The starting design is a helical minibinder of 92 residues that lays its first two helices against NAD(P)H-dependent oxidoreductase subunit E from Eubacteriales. Every structure and binding outcome here is a prediction, with no experimental measurement behind it.

Target sequence: MKRLQVQVCACNKCIMMGAMEIMENIESLKKLKVQLRLQTQIDLIMDKKICGDLSDDAAPVVIINDEVIEQATPEIVMEKIVKLTQRK

Starting binder: SDEDEILESLLELAQVAIQTGDYKLLLVIMKILIRRYRKRRRKGDDDDDEDVDEAVVALFKRVLAMVREEGVSDEVIREIEEKARELIGAAQ

The predicted pose of the binder on its target:
């Protein structure tokens, strides 16, 4: 079974800029796993240090496996997750 | 093609979101669909109006009708309609 790691920064700036909404959308997708026939396990990680040394302008920061997404939005993150969890 | 597979996956996700009453997720999926549908617009001219946008609007109206059948409050429906019009009418 493939695994997809999604890291959402939980620092104050990222939360203020919408990281919680991003997390909620990922949790919704995980709940629909059976109906969507997802064969990829989604590991969601929330950590205050995810954005590391990136500037405040990068918030919110999401990392999908090795890809760093700055100024993340729910639609950008969800689209990338769907691409990576296609049944191929 | 890869684009067709992504659109199919997004449409399936939208359908499941409707069936489970997850309307916040539905709006996110609709944002993605609208953006990708406009991206598929012909490189050729479309000197006419934007028939692609009309098709997206029609699809979204059908989705809203399905949402109304689920008994969602009028306030939530109105919020969904407002956001949809912003997404469709504004390439702001």
């Amino acid at each position: 079974m493939k695994r997809l790691q999604v890291q959402v920064c939980a620092c104050n700036k990222c939360i203020m800029m919408g990281a919680m909404e991003i997390m909620e959308n990922i949790e919704s997708l995980k709940k629909l796993k059976v109906q969507l026939r997802l064969q990829t396990q989604i590991d969601l990680i929330m950590d205050k240090k995810i954005c590391g040394d990136l500037s405040d302008d990068a918030a919110p920061v999401v990392i999908i496996n090795d890809e760093v997404i700055e100024q993340a939005t729910p639609e950008i993150v969800m689209e990338k997750i769907v691409k990576l969890t296609q049944r191929k | 093609s890869d684009e067709d597979e992504i659109l199919e996956s997004l449409l399936e996700l939208a359908q499941v979101a409707i069936q489970t009453g997850d309307y916040k997720l539905l709006l996110v999926i609709m944002k993605i669909l609208i953006r990708r549908y406009r991206k598929r617009r012909r490189k050729g001219d479309d000197d006419d109006d934007e028939d692609v946008d009309e098709a997206v609007v029609a699809l979204f109206k059908r989705v809203l009708a399905m949402v109304r059948e689920e008994g969602v409050s009028d306030e939530v429906i109105r919020e969904i309609e407002e956001k949809a019009r912003e997404l469709i009418g504004a390439a702001q």

On binder helix 1, Ile6 and Leu10 rest against target Lys83 and Val82, while Leu13, Val16 and Thr20 cover a patch including target Leu29, Leu32 and Leu36. On helix 2, Val28, Lys31 and Ile32 lie across target Pro74, Glu75, Met78 and Glu79, and binder Arg36 forms a salt bridge with that last glutamate.

Each candidate makes swaps in the baseline, the best binder so far.

Q: What happens with leucine in place of Ser9, asparagine in place of Leu25 and serine in place of Ile32?

A: Predicted affinity is lower. Leu9 gains packing and binder Asn25 meets target Ser28, but Ser32 trades broad packing for a hydrogen bond to the target's Glu75 backbone. That trade may outweigh the gains, though no swap is isolated.

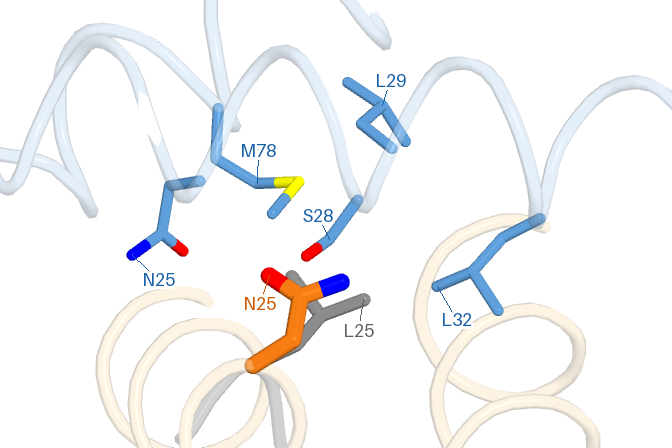
Asparagine (orange) in place of binder Leu25 (gray), with target residues including Ser28 and Leu32 in blue. Dashes in these pictures mark polar contacts in a single prediction; the text counts only contacts that most of the models share.

Q: What about glutamate in place of Thr20 and alanine in place of Ile32?

A: This candidate is predicted to bind more tightly and becomes the baseline. The binder shifts: Glu20 and Val16 meet target Lys33 instead of Leu32, and Leu13 reaches target Leu38. Ala32 touches only target Glu75. Either swap could drive the repositioning.

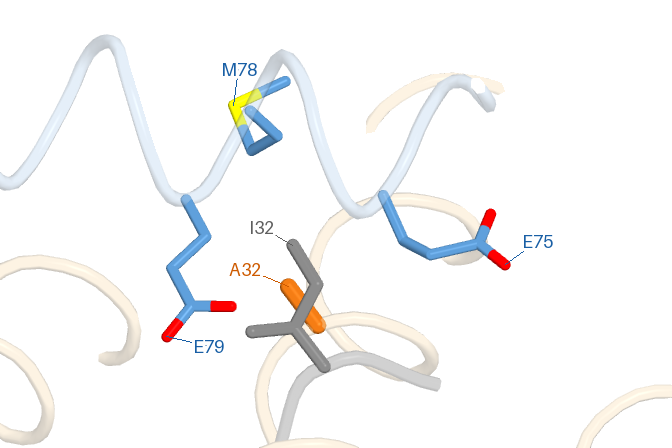
Alanine in place of Ile32, beside target Glu75, Met78 and Glu79.

Q: How does alanine in place of Val16 fare?

A: Predicted affinity is about the same, so the baseline stays. Alanine keeps contact with target Val34 but leaves Lys33 and Arg37, suggesting that this extra packing contributes little.

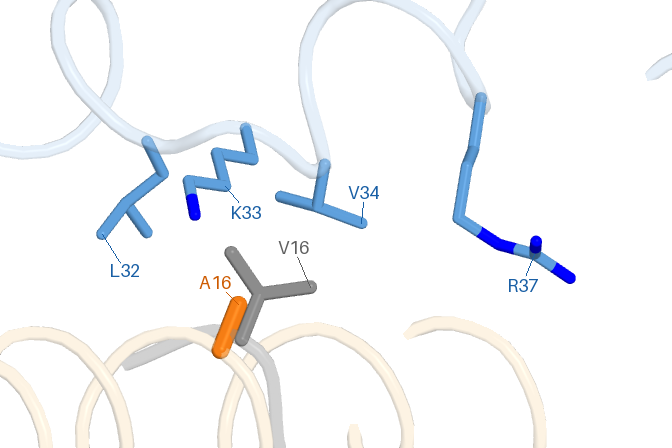
Alanine in place of Val16, near target Lys33, Val34 and Arg37.

Q: And tyrosine in place of Val16?

A: The modelled interaction is essentially unchanged, and valine stays. The ring lies against target Lys33 and Val34. Binder Glu20 gains a salt bridge while Leu13 loses packing. Position 16 appears tolerant of size.

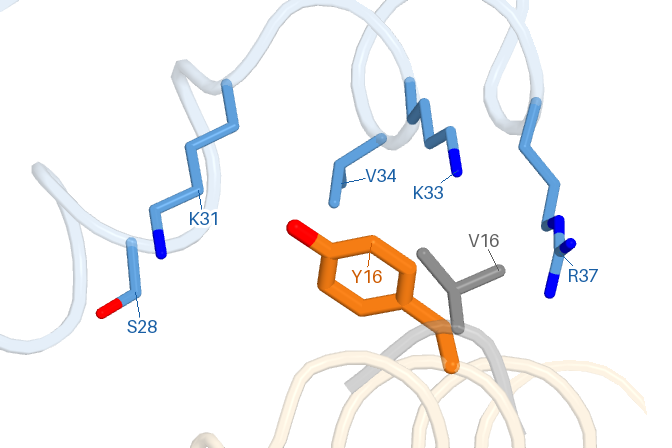
Tyrosine in place of Val16, near target Lys33 and Val34.

Q: What follows from leucine in place of Glu12, alanine in place of Glu20 and glutamine in place of Arg35?

A: The combination is expected to reduce affinity. Gln35 exchanges a salt bridge to target Glu79 for a hydrogen bond to Glu75. Ala20 leaves target Lys33, and Leu12 finds no steady partner. The lost charge pair is a plausible cause.

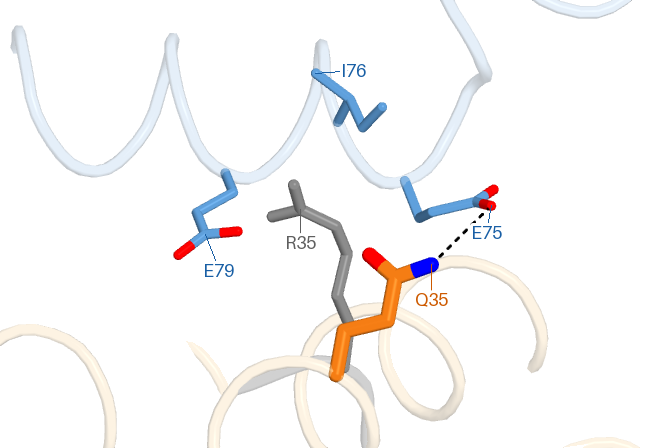
Glutamine in place of Arg35, with target Glu75, Ile76 and Glu79.

Q: What about glutamate in place of Asp2, lysine in place of Arg36 and leucine in place of the binder's Lys83?

A: Predicted affinity is higher, and all three swaps carry forward. Lys36 preserves the salt bridge to target Glu79, Glu2 grazes target Lys83, and Leu83, on helix 4, makes no lasting target contact. Elsewhere, binder Glu12 and Glu20 form bridges to target Arg37 and Lys33. These may explain the gain, but which swap promotes them is unclear.

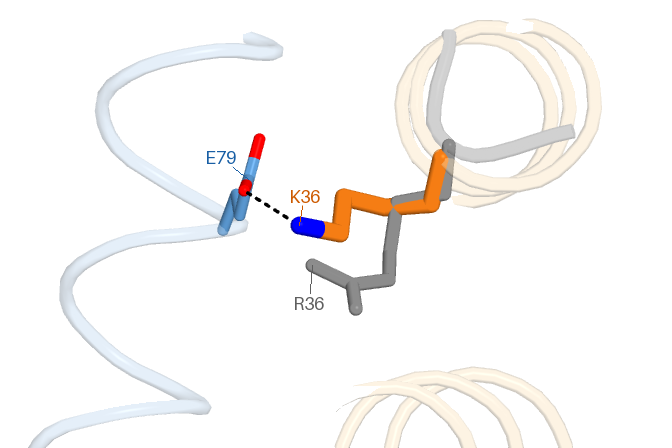
Lysine in place of Arg36, beside target Glu79.

Q: How do phenylalanine in place of Leu10 and glutamate in place of Ile29 fare?

A: The modelled interaction gets much weaker. The positions still touch target Val82 and Met78, respectively, so contacts alone do not explain it. A charge beside nonpolar methionine could be costly, as could crowding by the ring.

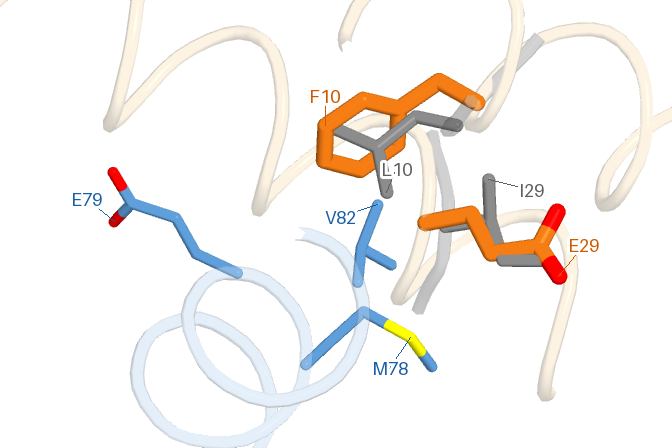
Phenylalanine in place of Leu10 and glutamate in place of Ile29, with target Met78, Glu79 and Val82.

Q: What comes of aspartate in place of Glu12, glutamate in place of Arg35 and leucine in place of Lys36?

A: This candidate is predicted to bind more weakly. The shorter Asp12 loses the bridge to target Arg37, and positions 35 and 36 lose theirs to target Glu79. Binder Lys39 pairs with that glutamate instead, apparently without compensating fully.

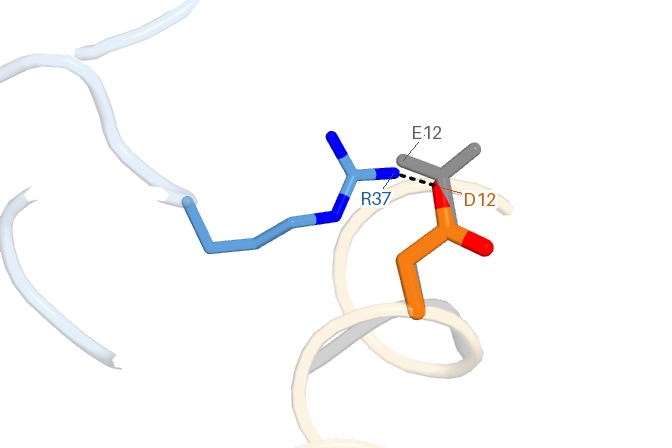
Aspartate in place of Glu12, near target Arg37.

Q: What about proline in place of Glu5 and isoleucine in place of Arg35?

A: The pair is computed to be unfavorable. Position 5 loses a backbone hydrogen bond with target Gln86, and proline may disturb the helix. Ile35 leans on target Glu75 but cannot replace the bridge to target Glu79. Either loss could matter.

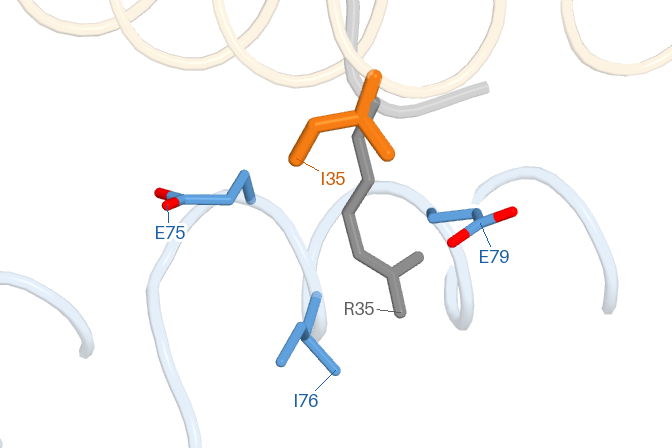
Isoleucine in place of Arg35, with target Glu75, Ile76 and Glu79.

Q: What happens with asparagine in place of Glu5, isoleucine in place of Val28 and tyrosine in place of Lys36?

A: Predicted affinity falls. Ile28 keeps valine's partners, but Asn5 loses the backbone hydrogen bond with target Gln86, and Tyr36 leaves target Glu79. Binder Lys39 again steps in, seemingly without offsetting the losses.

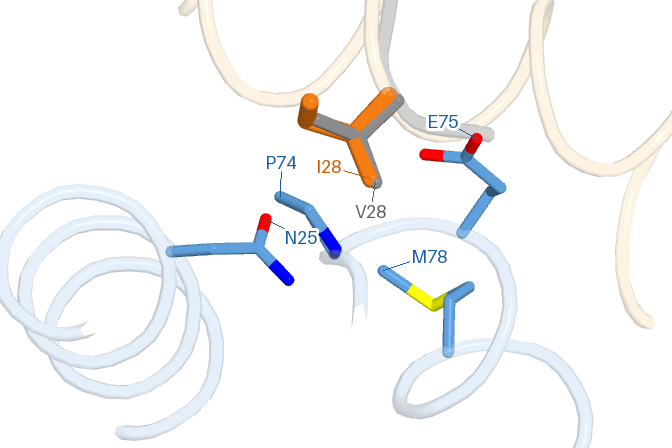
Isoleucine in place of Val28, among target Asn25, Pro74 and Met78.

Q: How about tyrosine in place of Glu12 and arginine in place of Leu13?

A: These swaps are expected to reduce affinity greatly. The binder cannot be placed reliably, so its new contacts are unknown. Removing the partner of target Arg37 while putting a charge where leucine met target Leu38 may undermine helix 1's fit.

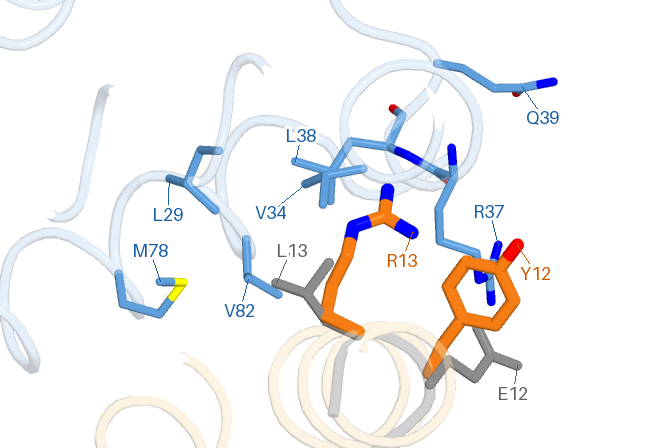
Tyrosine in place of Glu12 and arginine in place of Leu13, overlaid on the baseline's pose near target Arg37 and Leu38.

Q: What do glutamine in place of Arg35 and phenylalanine in place of Lys36 do?

A: The modelled interaction gets weaker. Both neutral side chains only brush target Glu79, where their predecessors formed salt bridges. A new bridge from binder Lys39 appears an incomplete substitute.

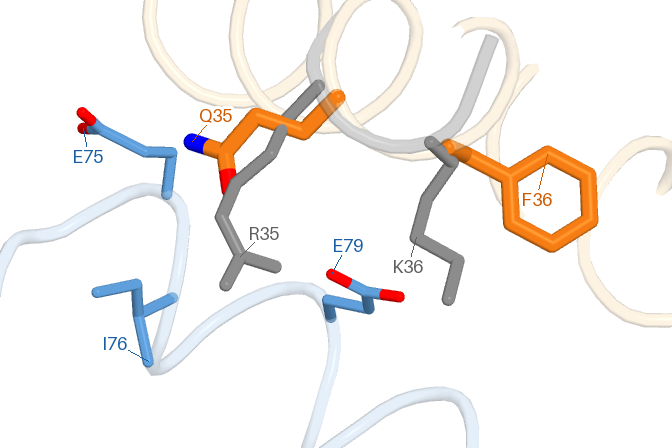
Glutamine in place of Arg35 and phenylalanine in place of Lys36, near target Glu75, Ile76 and Glu79.

Q: What is the effect of serine in place of Glu20?

A: Predicted affinity holds roughly level, and the baseline stays. Bridges to target Lys33 and Arg37 disappear, but binder Leu13 gains target Leu29, and binder Val16 and Leu25 gain target Leu32. Nonpolar packing may make up the difference.

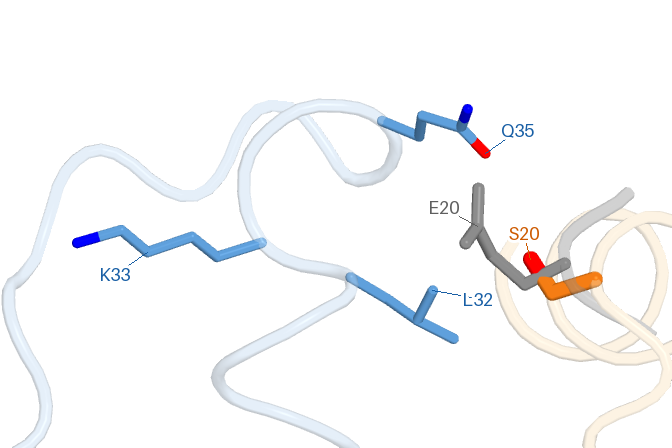
Serine in place of Glu20, with target Leu32, Lys33 and Gln35.

Q: What about leucine in place of Glu12 and asparagine in place of Ala32?

A: This candidate is predicted to bind more weakly. Leu12 meets target Leu36, and Asn32 hydrogen-bonds to the target's Glu75 backbone. However, bridges to target Arg37 and Lys33 vanish, and binder Leu10 leaves target Val82. This rearrangement seems to cost more than it returns.

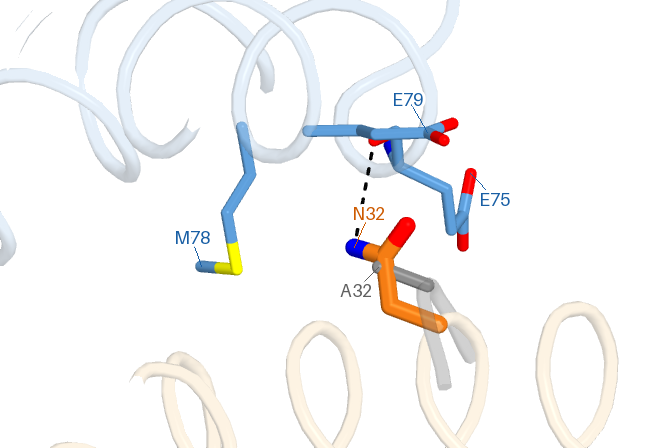
Asparagine in place of Ala32, beside target Glu75, Met78 and Glu79.

Q: How does tyrosine in place of Lys36 fare alone?

A: It is computed to be unfavorable. Tyrosine touches target Glu79 but cannot form a salt bridge. Although binder Lys39 supplies one, this isolated swap suggests that positive charge matters at position 36 itself.

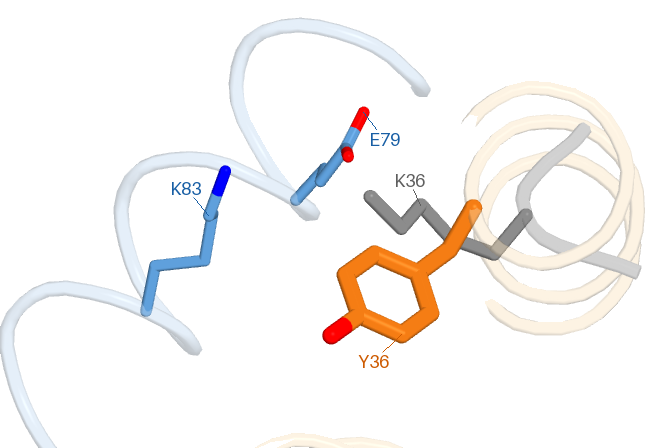
Tyrosine in place of Lys36, near target Glu79 and Lys83.

Q: And arginine in place of the binder's Lys31?

A: This swap is expected to enhance affinity and joins the baseline. Arginine stays against target Glu75 and adds a salt bridge to target Glu21. Its longer reach and broad charged tip probably let it engage both target helices.

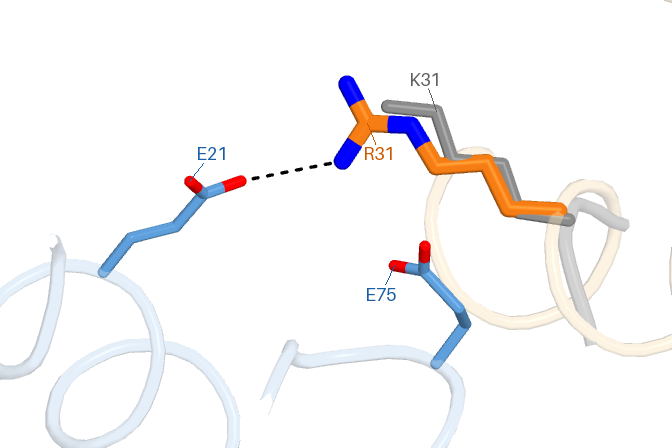
Arginine in place of binder Lys31, with target Glu21 and Glu75.

Q: What does isoleucine in place of Val28 do alone?

A: Predicted affinity is lower. Contacts with target Asn25, Pro74 and Met78 persist, but binder Glu12 loses its bridge to target Arg37. The extra bulk may nudge the binder out of alignment.

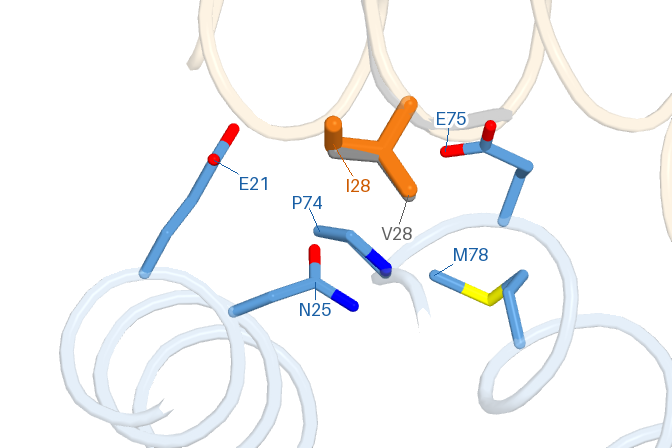
Isoleucine in place of Val28, near target Glu21, Asn25, Pro74 and Met78.

Q: What follows from glutamine in place of Glu2, isoleucine in place of Glu20 and glutamine in place of Arg31?

A: The modelled interaction gets far weaker. These positions lose bridges to target Lys83, Lys33 and Glu21, and binder Glu12 separates from target Arg37. New packing around target Leu32 apparently cannot repay such widespread losses.

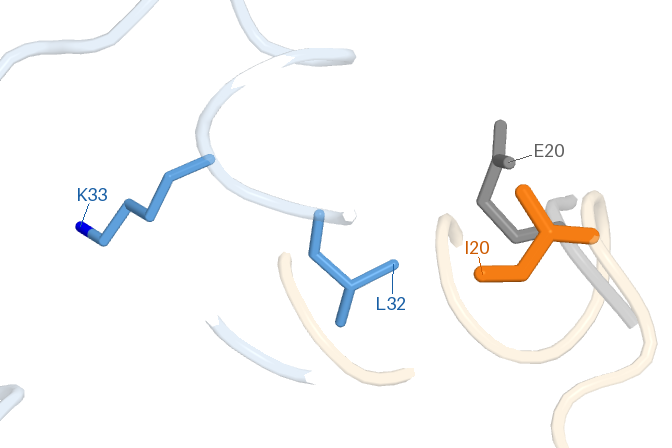
Isoleucine in place of Glu20, beside target Leu32 and Lys33.

The best design overall, predicted to bind far more tightly than the start, carries Glu2, Glu20, Arg31, Ala32, Lys36 and Leu83.

Final binder: SEEDEILESLLELAQVAIQEGDYKLLLVIMRALIRKYRKRRRKGDDDDDEDVDEAVVALFKRVLAMVREEGVSDEVIREIEELARELIGAAQ

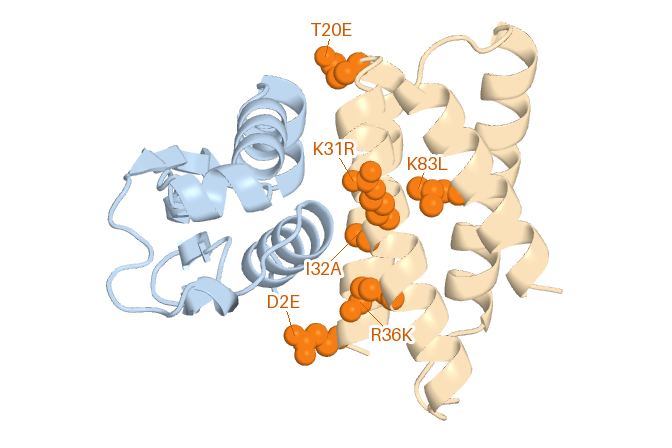
The final complex, with the target pale blue, the binder pale orange and side chains that differ from the start as orange spheres.

For this target, the predictions favor a nonpolar center flanked by complementary charges. On binder helix 2, they favor arginine at 31 for target Glu21 and Glu75, and positive side chains at 35 and 36 for target Glu79. Single swaps support the choices at 31 and 36, as well as valine over isoleucine at 28. Small Ala32 and nonpolar Ile29 have support only from combined swaps.

On helix 1, the favored pattern pairs Glu2, Glu12 and Glu20 with target Lys83, Arg37 and Lys33, and keeps leucines at 10 and 13. Position 16 tolerates small or large side chains, and 20 accepts serine. The predictions argue against removing several salt bridges together, neutralizing 36 or enlarging 28 and, less certainly, against charges at 13 or 29.